A phenylalanine stands out from one helix of octaprenyl diphosphate synthase from Gammaproteobacteria, its ring set between a greasy patch and a run of polar residues. This enzyme is the target, and the binder is a helical minibinder of 67 residues.

Target sequence: MANADAATQDALRLFGLHIGTAFQLIDDALDYDGDAVSLGKNVGDDLAEGKPTLPLIHAMTQCSESETKLIRECLSNKTPLLPDTLAQVISIIRESGSLEYTRAKAQEQATLALSKLSLLPPSVYRDALHTLAEFSVARNV

Starting binder: PSMPEEFADVVVEVAEAHARHGLSEDEADRLFDRILERFRGPESARLRARIRRLRLALKRAIRRANQ

This is the structural model for those sequences.
């Protein structure tokens, strides 16, 4: 009886890790994206929970010292997250290009996932996994 | 196990099922229903939302591949 190909199983595991990371990065971007209302999420939940995700981290490398201080205070939960403060942080994230940066990093992960599929024999099932990786980072999914 | 590890395990489970047997959209929905049952409770809400996004992406991929 032939055993499962260990290289194929490892490739699928790595595919899953890269796709999982891509989905996480897209969710992180969507947390600050006003167009995410169709997904049923409130905007800014990660900030309110003190979770320093990539859109916020990248924005802090791009904004002023006073804006960075504001963001740090929000993350520490020392100040209630008032609606005007949340709107200000969202504006900083959007104006710094940090949503686009985060989506680009998600695309890099999807590309790494695609590189793992080359070990699978050609099939309609592999084609669907290829398409799944493309859809993991698509704006309209 | 952390949420990134849990979600990656779900992606692997789904990818292996599809690569080995092929899934119709109905079969995918039944598989995802079973997976979501494993992650009940308010602490898993973000994971369930991500799993639901994965389901939609896979079903769209299945439809495209069958055209």
């Amino acid at each position: 009886m032939a055993n499962a190909d260990a290289a194929t199983q490892d490739a699928l595991r790595l595919f899953g890790l890269h796709i999982g990371t891509a989905f996480q990065l897209i969710d992180d971007a969507l947390d600050y994206d006003g167009d995410a209302v169709s997904l049923g999420k409130n905007v800014g939940d990660d900030l309110a929970e003190g979770k320093p995700t990539l859109p916020l981290i990248h924005a802090m490398t791009q904004c002023s010292e006073s804006e960075t201080k504001l963001i740090r205070e929000c993350l520490s939960n020392k100040t209630p997250l008032l609606p005007d403060t949340l709107a200000q942080v969202i504006s900083i994230i959007r104006e710094s290009g940090s949503l686009e940066y985060t989506r680009a990093k998600a695309q890099e992960q999807a590309t790494l996932a695609l590189s793992k599929l080359s070990l699978l024999p050609p099939s309609v099932y592999r084609d669907a996994l290829h398409t799944l990786a493309e859809f993991s980072v698509a704006r309209n999914v | 196990p952390s949420m990134p590890e849990e979600f990656a395990d779900v992606v692997v489970e789904v990818a292996e099922a599809h690569a080995r047997h092929g899934l119709s959209e109905d079969e995918a929905d039944r598989l995802f229903d079973r997976i979501l049952e494993r992650f009940r409770g308010p602490e898993s809400a973000r994971l369930r939302a991500r799993i639901r996004r994965l389901r939609l992406a896979l079903k769209r991929a299945i439809r495209r591949a069958n055209q």

Every structure and outcome here is computed, not measured, with each edit's effect inferred from how the modelled interface is rated.

That ring is the target's Phe23. The binder's first helix runs from it toward the target's Leu12 and Tyr125, while its third helix covers Phe23, Leu132 and Phe135 and offers arginines to the target's Asp27, Asp46 and Glu49. Edits always name binder residues, and each variant is built on the best design so far, called the reference.

With Glu16Arg, computed binding goes up. The glutamate, on the first helix, only lies against the target's Leu12. Arginine keeps that contact and also reaches the target's Gln9, hydrogen bonding to its side chain and backbone. A long hydrogen bond donor probably suits this polar edge. The edit enters the reference.

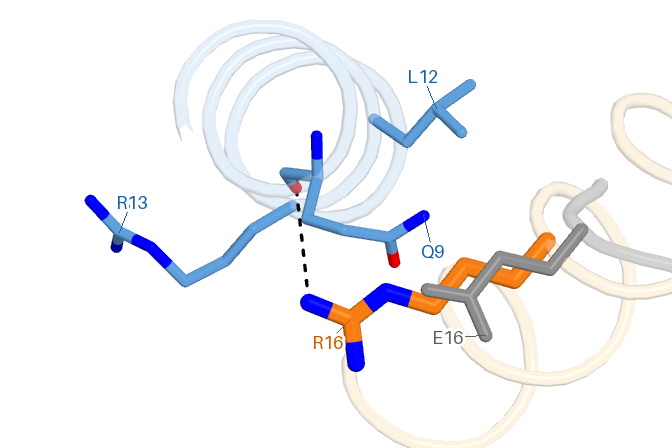
Glu16Arg beside the target's Gln9, Leu12 and Arg13, with the old side chain gray, the new one orange and the target's residues blue. Here and below, any dashes link polar atoms that lie close in one sampled model; the text counts only contacts that most of the models share.

Leu54Phe+Ala57Phe is predicted to bind more tightly. On the third helix, Phe54 meets the same target residues as the leucine, Phe23 and Leu132. Position 57, which touched only the target's Phe135, now spreads to Phe23, Arg139 and Val141 too. The rings plausibly cover more nonpolar surface, though their contributions cannot be separated here. Both are carried forward.

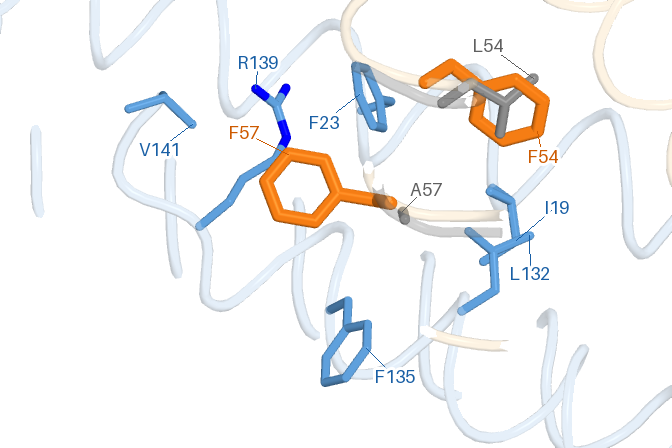
Leu54Phe+Ala57Phe among the target's Phe23, Leu132, Phe135, Arg139 and Val141.

Ala61Lys comes out far behind in the prediction. The alanine nestles among the target's Ala128, Thr131, Leu132 and Phe135, whereas the lysine variant cannot be placed reliably at all. A charge is probably costly in this mostly nonpolar spot. Alanine stays.

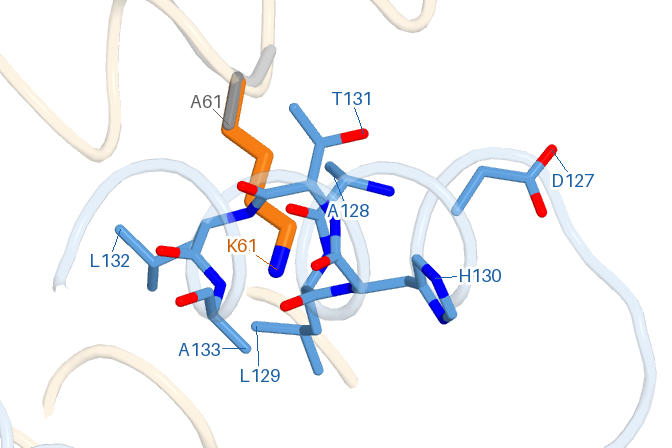
Ala61Lys laid onto the earlier design's pose, near the target's Ala128, Thr131 and Leu132.

Arg53Ile+Ala61Gly leaves computed binding about level. Arg53 rests on the target's Phe23 and forms a salt bridge with Asp27, but also sits near the like-charged Arg139. Isoleucine trades all this for the target's Phe135, while Gly61 gives up the alanine's contacts and merely grazes the target's Val124. The binder adopts a different pose, so the tie says little about either position. Neither edit is kept.

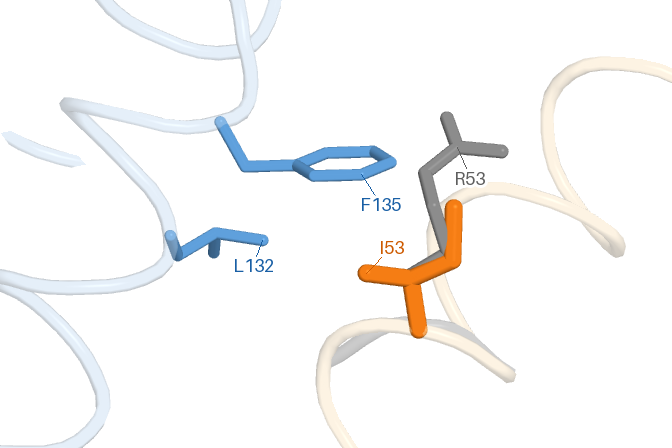
Arg53Ile near the target's Leu132 and Phe135, with the old binder laid onto the new pose.

His18Val+Ala19Val comes out ahead in the prediction. On the first helix, Val18 retains the histidine's contacts with the target's Tyr125 and Leu129 but lets go of Ala128. Val19, like the alanine, touches the target's Leu12, and the binder's Ala15 picks up Leu129. Nonpolar side chains may fit this greasy patch better, although the contacts change little. Both valines join the reference.

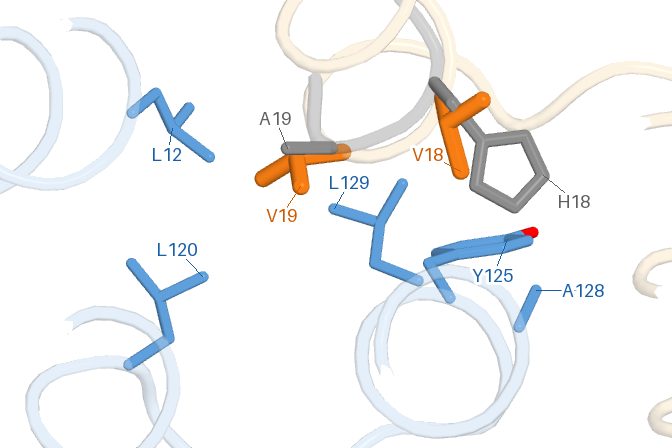
His18Val+Ala19Val facing the target's Leu12, Tyr125, Ala128 and Leu129.

With Phe7Leu+Arg16Lys, computed binding goes down. Leu7 still meets the target's Gly20 and Phe23, but with a smaller side chain. Lys16 still hydrogen bonds to the target's Gln9, yet loses the bond to its backbone, and the binder's Arg50 slips off the target's Gln24. Either edit could be responsible, and both are dropped.

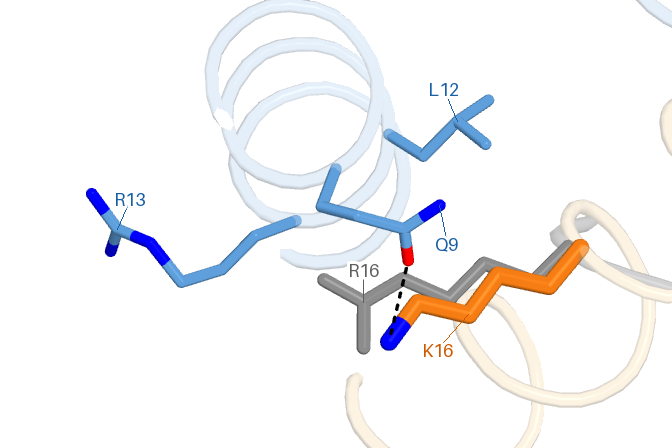
Arg16Lys beside the target's Gln9, Leu12 and Arg13.

Leu58Ala is predicted to be harmless. Leucine and alanine both touch the target's Leu132 from the third helix, so the longer side chain seems to add little. Without a gain, the reference keeps leucine.

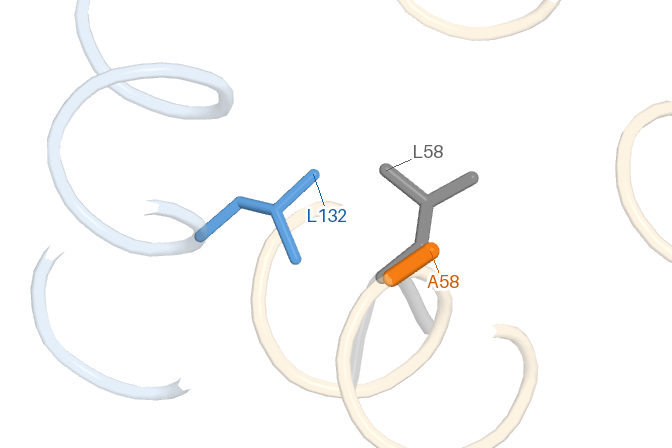
Leu58Ala next to the target's Leu132.

His21Asn makes no real difference to the prediction. The histidine, late in the first helix, only brushes the target's Tyr125, and asparagine finds no lasting partner. There is apparently little to lose here, and histidine remains.

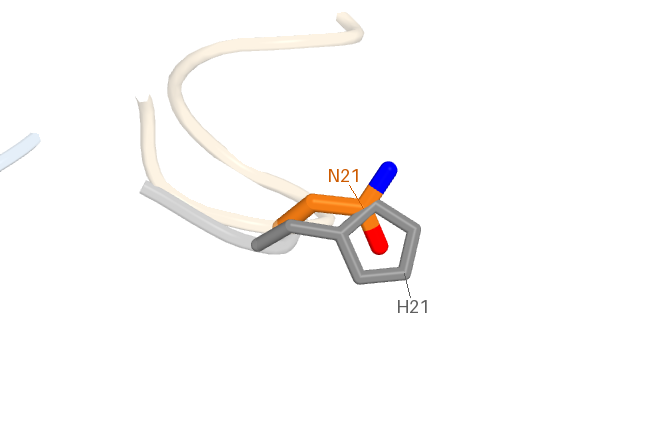
His21Asn, with no target residue near enough to be drawn.

Phe54Lys is predicted to bind far more weakly. The phenylalanine spans the target's Phe23 and Leu132, and with lysine in its place no trustworthy binding arrangement emerges. The likely cause is a charge forced between hydrophobic residues, where it would shed water without finding a partner. The edit is discarded.

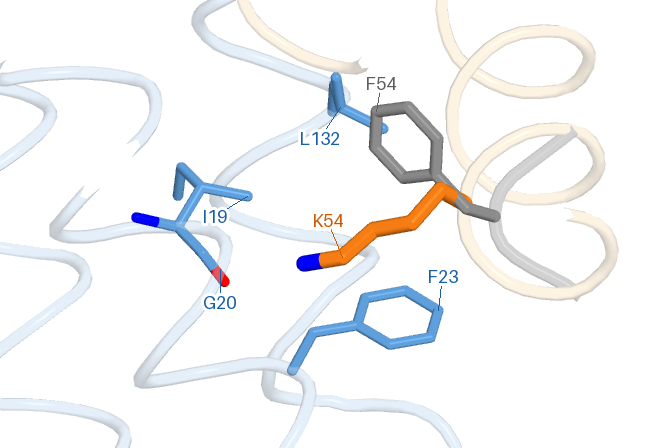
Phe54Lys laid onto the earlier design's pose, near the target's Ile19, Gly20, Phe23 and Leu132.

Val18Pro+Arg50Ser is inferior by the score. Pro18 loses the valine's hold on the target's Tyr125 and Leu129. Ser50 keeps the target's Phe23 but gives up Gln24 and the salt bridge to Asp27. The pose shifts, bringing the binder's N-terminus into new contacts while the middle of its first helix loses others. Proline tends to disrupt helices, but the missing salt bridge could matter as much. The reference stands.

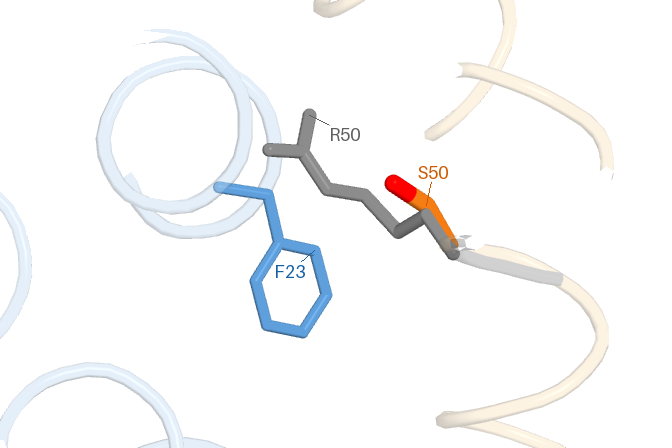
Arg50Ser by the target's Phe23, with the old binder laid onto the new pose.

Pro4Asn+Gly22Glu comes out about even in the prediction. Asn4 keeps the proline's contact with the target's Gln24 and adds a hydrogen bond to it. In the loop after the first helix, Glu22 loses the glycine's faint touch on the target's Tyr125. An exposed hydrogen bond competes with water, which may be why no benefit shows. Neither edit is adopted.

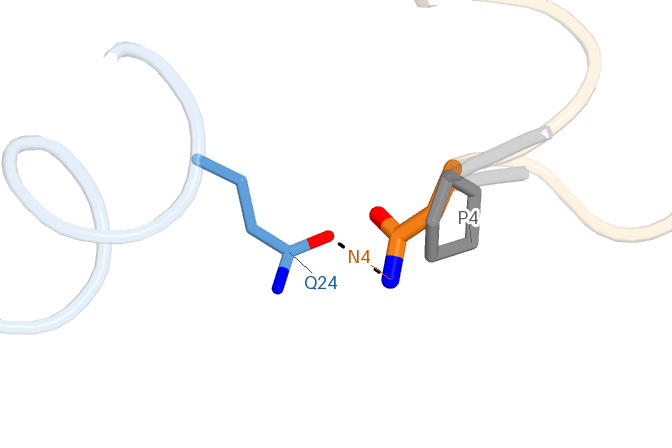
Pro4Asn beside the target's Gln24.

Computed binding holds steady with Val18Leu+Phe57Ala. Leucine takes over the valine's contacts with the target's Tyr125 and Leu129. Ala57 loses the target's Arg139 and Val141 and only skims Phe23, Leu132 and Phe135. The ring at 57 may matter less than its reach suggests, or Leu18 may compensate. Val18 and Phe57 stay.

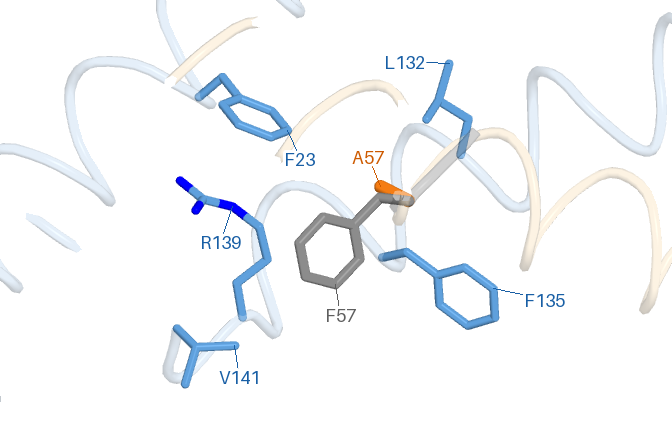
Phe57Ala facing the target's Phe23, Leu132, Phe135, Arg139 and Val141.

His21Ala+Gly22Glu is predicted to be neutral. Both original residues lie just within reach of the target's Tyr125. Ala21 loses touch, while Glu22 this time settles against the ring. This corner of the binder again looks peripheral, and the reference is unchanged.

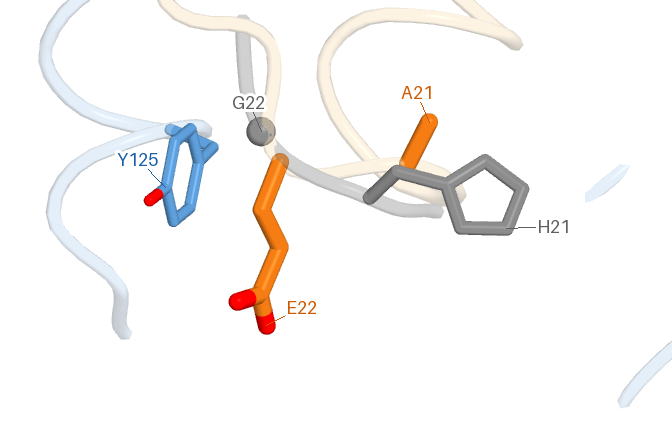
His21Ala+Gly22Glu near the target's Tyr125.

Ala15Phe+Val18Met is on a par with the reference by the score. The binder's alanine lies against the target's Phe15 and Leu129. The new ring leaves that phenylalanine, keeps Leu129 and adds the target's Leu12, Leu120 and Tyr125, while Met18 retains only Leu129. The pose shifts, and the binder's Arg16 loses its bond to the backbone of the target's Gln9. Gains and losses may cancel, and the pair is set aside.

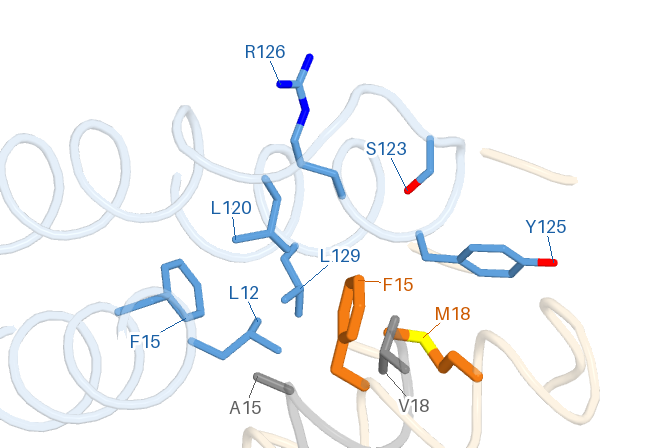
Ala15Phe+Val18Met among the target's Leu12, Phe15, Leu120, Tyr125 and Leu129.

Phe54Trp+Arg60Ile is predicted to be very harmful. Trp54 still meets the target's Phe23 and Leu132, and Ile60, like the arginine, meets Phe135. Nearby, the binder's Phe57 loses the target's Val141, and its Ala61 loses Phe135. These modest changes hardly explain so large a drop. Tryptophan may be too bulky, but the loss of Arg60 cannot be ruled out as the cause. Both edits are rejected.

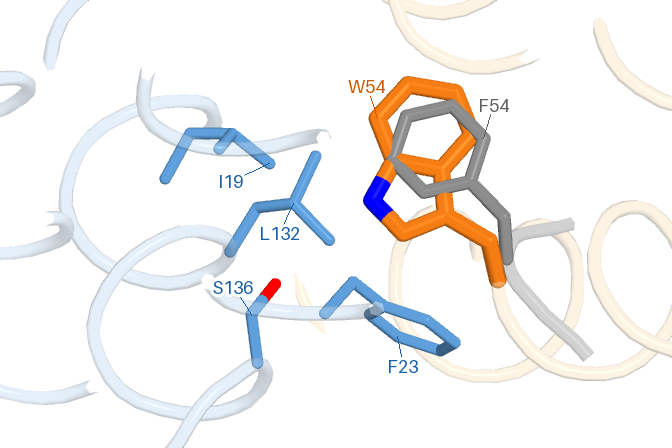
Phe54Trp among the target's Ile19, Phe23, Leu132 and Ser136.

Ala61Leu is predicted to bind about as tightly as the reference. Leucine keeps the target's Leu132 and Phe135 but loses Thr131. Elsewhere, the binder's Phe57 gains the target's Leu132, and its Arg46 loses the salt bridge to the target's Asp46. Since a larger side chain is tolerated here, the trouble with lysine was probably its charge. Alanine is retained.

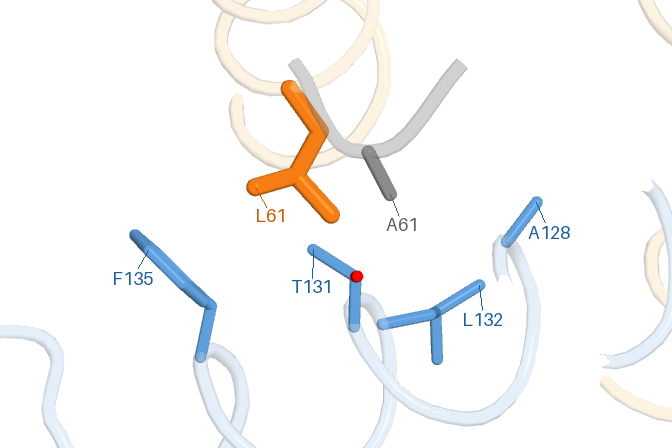
Ala61Leu by the target's Ala128, Thr131, Leu132 and Phe135.

Val19Ala+Ser24Asp leaves the prediction essentially unchanged. Alanine still touches the target's Leu12, and the binder's loop position 24 stays clear of the target with either residue. This hints that position 18 supplied the earlier gain from the valines, though no variant isolates it. The reference keeps Val19 and Ser24.

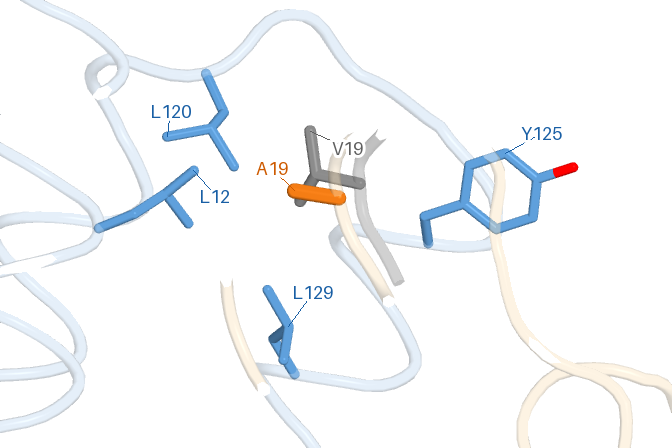
Val19Ala near the target's Leu12, Leu120, Tyr125 and Leu129.

The best design overall is Glu16Arg+His18Val+Ala19Val+Leu54Phe+Ala57Phe. It is predicted to bind far more tightly than the start, and its interface is modelled with confidence.

Final binder: PSMPEEFADVVVEVARAVVRHGLSEDEADRLFDRILERFRGPESARLRARIRRFRLFLKRAIRRANQ

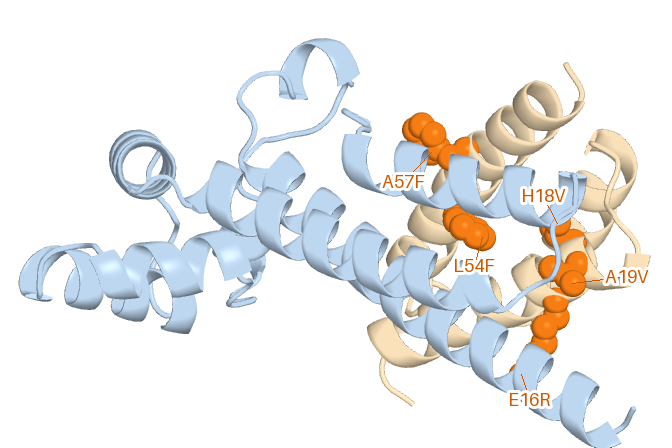
The whole final complex, with the target pale blue, the binder pale orange and the side chains that differ from the start as orange spheres.

The predictions favor a binder that covers the target's Phe23, Leu132 and Phe135 with nonpolar side chains. Phenylalanine at binder position 54 serves well, and position 61 accepts alanine or leucine. Phe57 extends the cover but may be dispensable, and position 58 needs no more than alanine. On the first helix, the predictions favor Arg16 reaching the target's Gln9, and an aliphatic residue such as valine or leucine at 18 against the target's Tyr125 and Leu129. The binder's Phe7, over the target's Gly20 and Phe23, and its Arg50, paired with the target's Asp27, seem worth keeping, though neither is tested alone. Edits at binder positions 4, 21, 22 and 24 show little effect.

The clearest thing to avoid is lysine at binder position 54 or 61, where a charge would face hydrophobic surface. Tryptophan at 54, isoleucine at 60 and proline at 18 also deserve caution, although each appears only alongside another edit.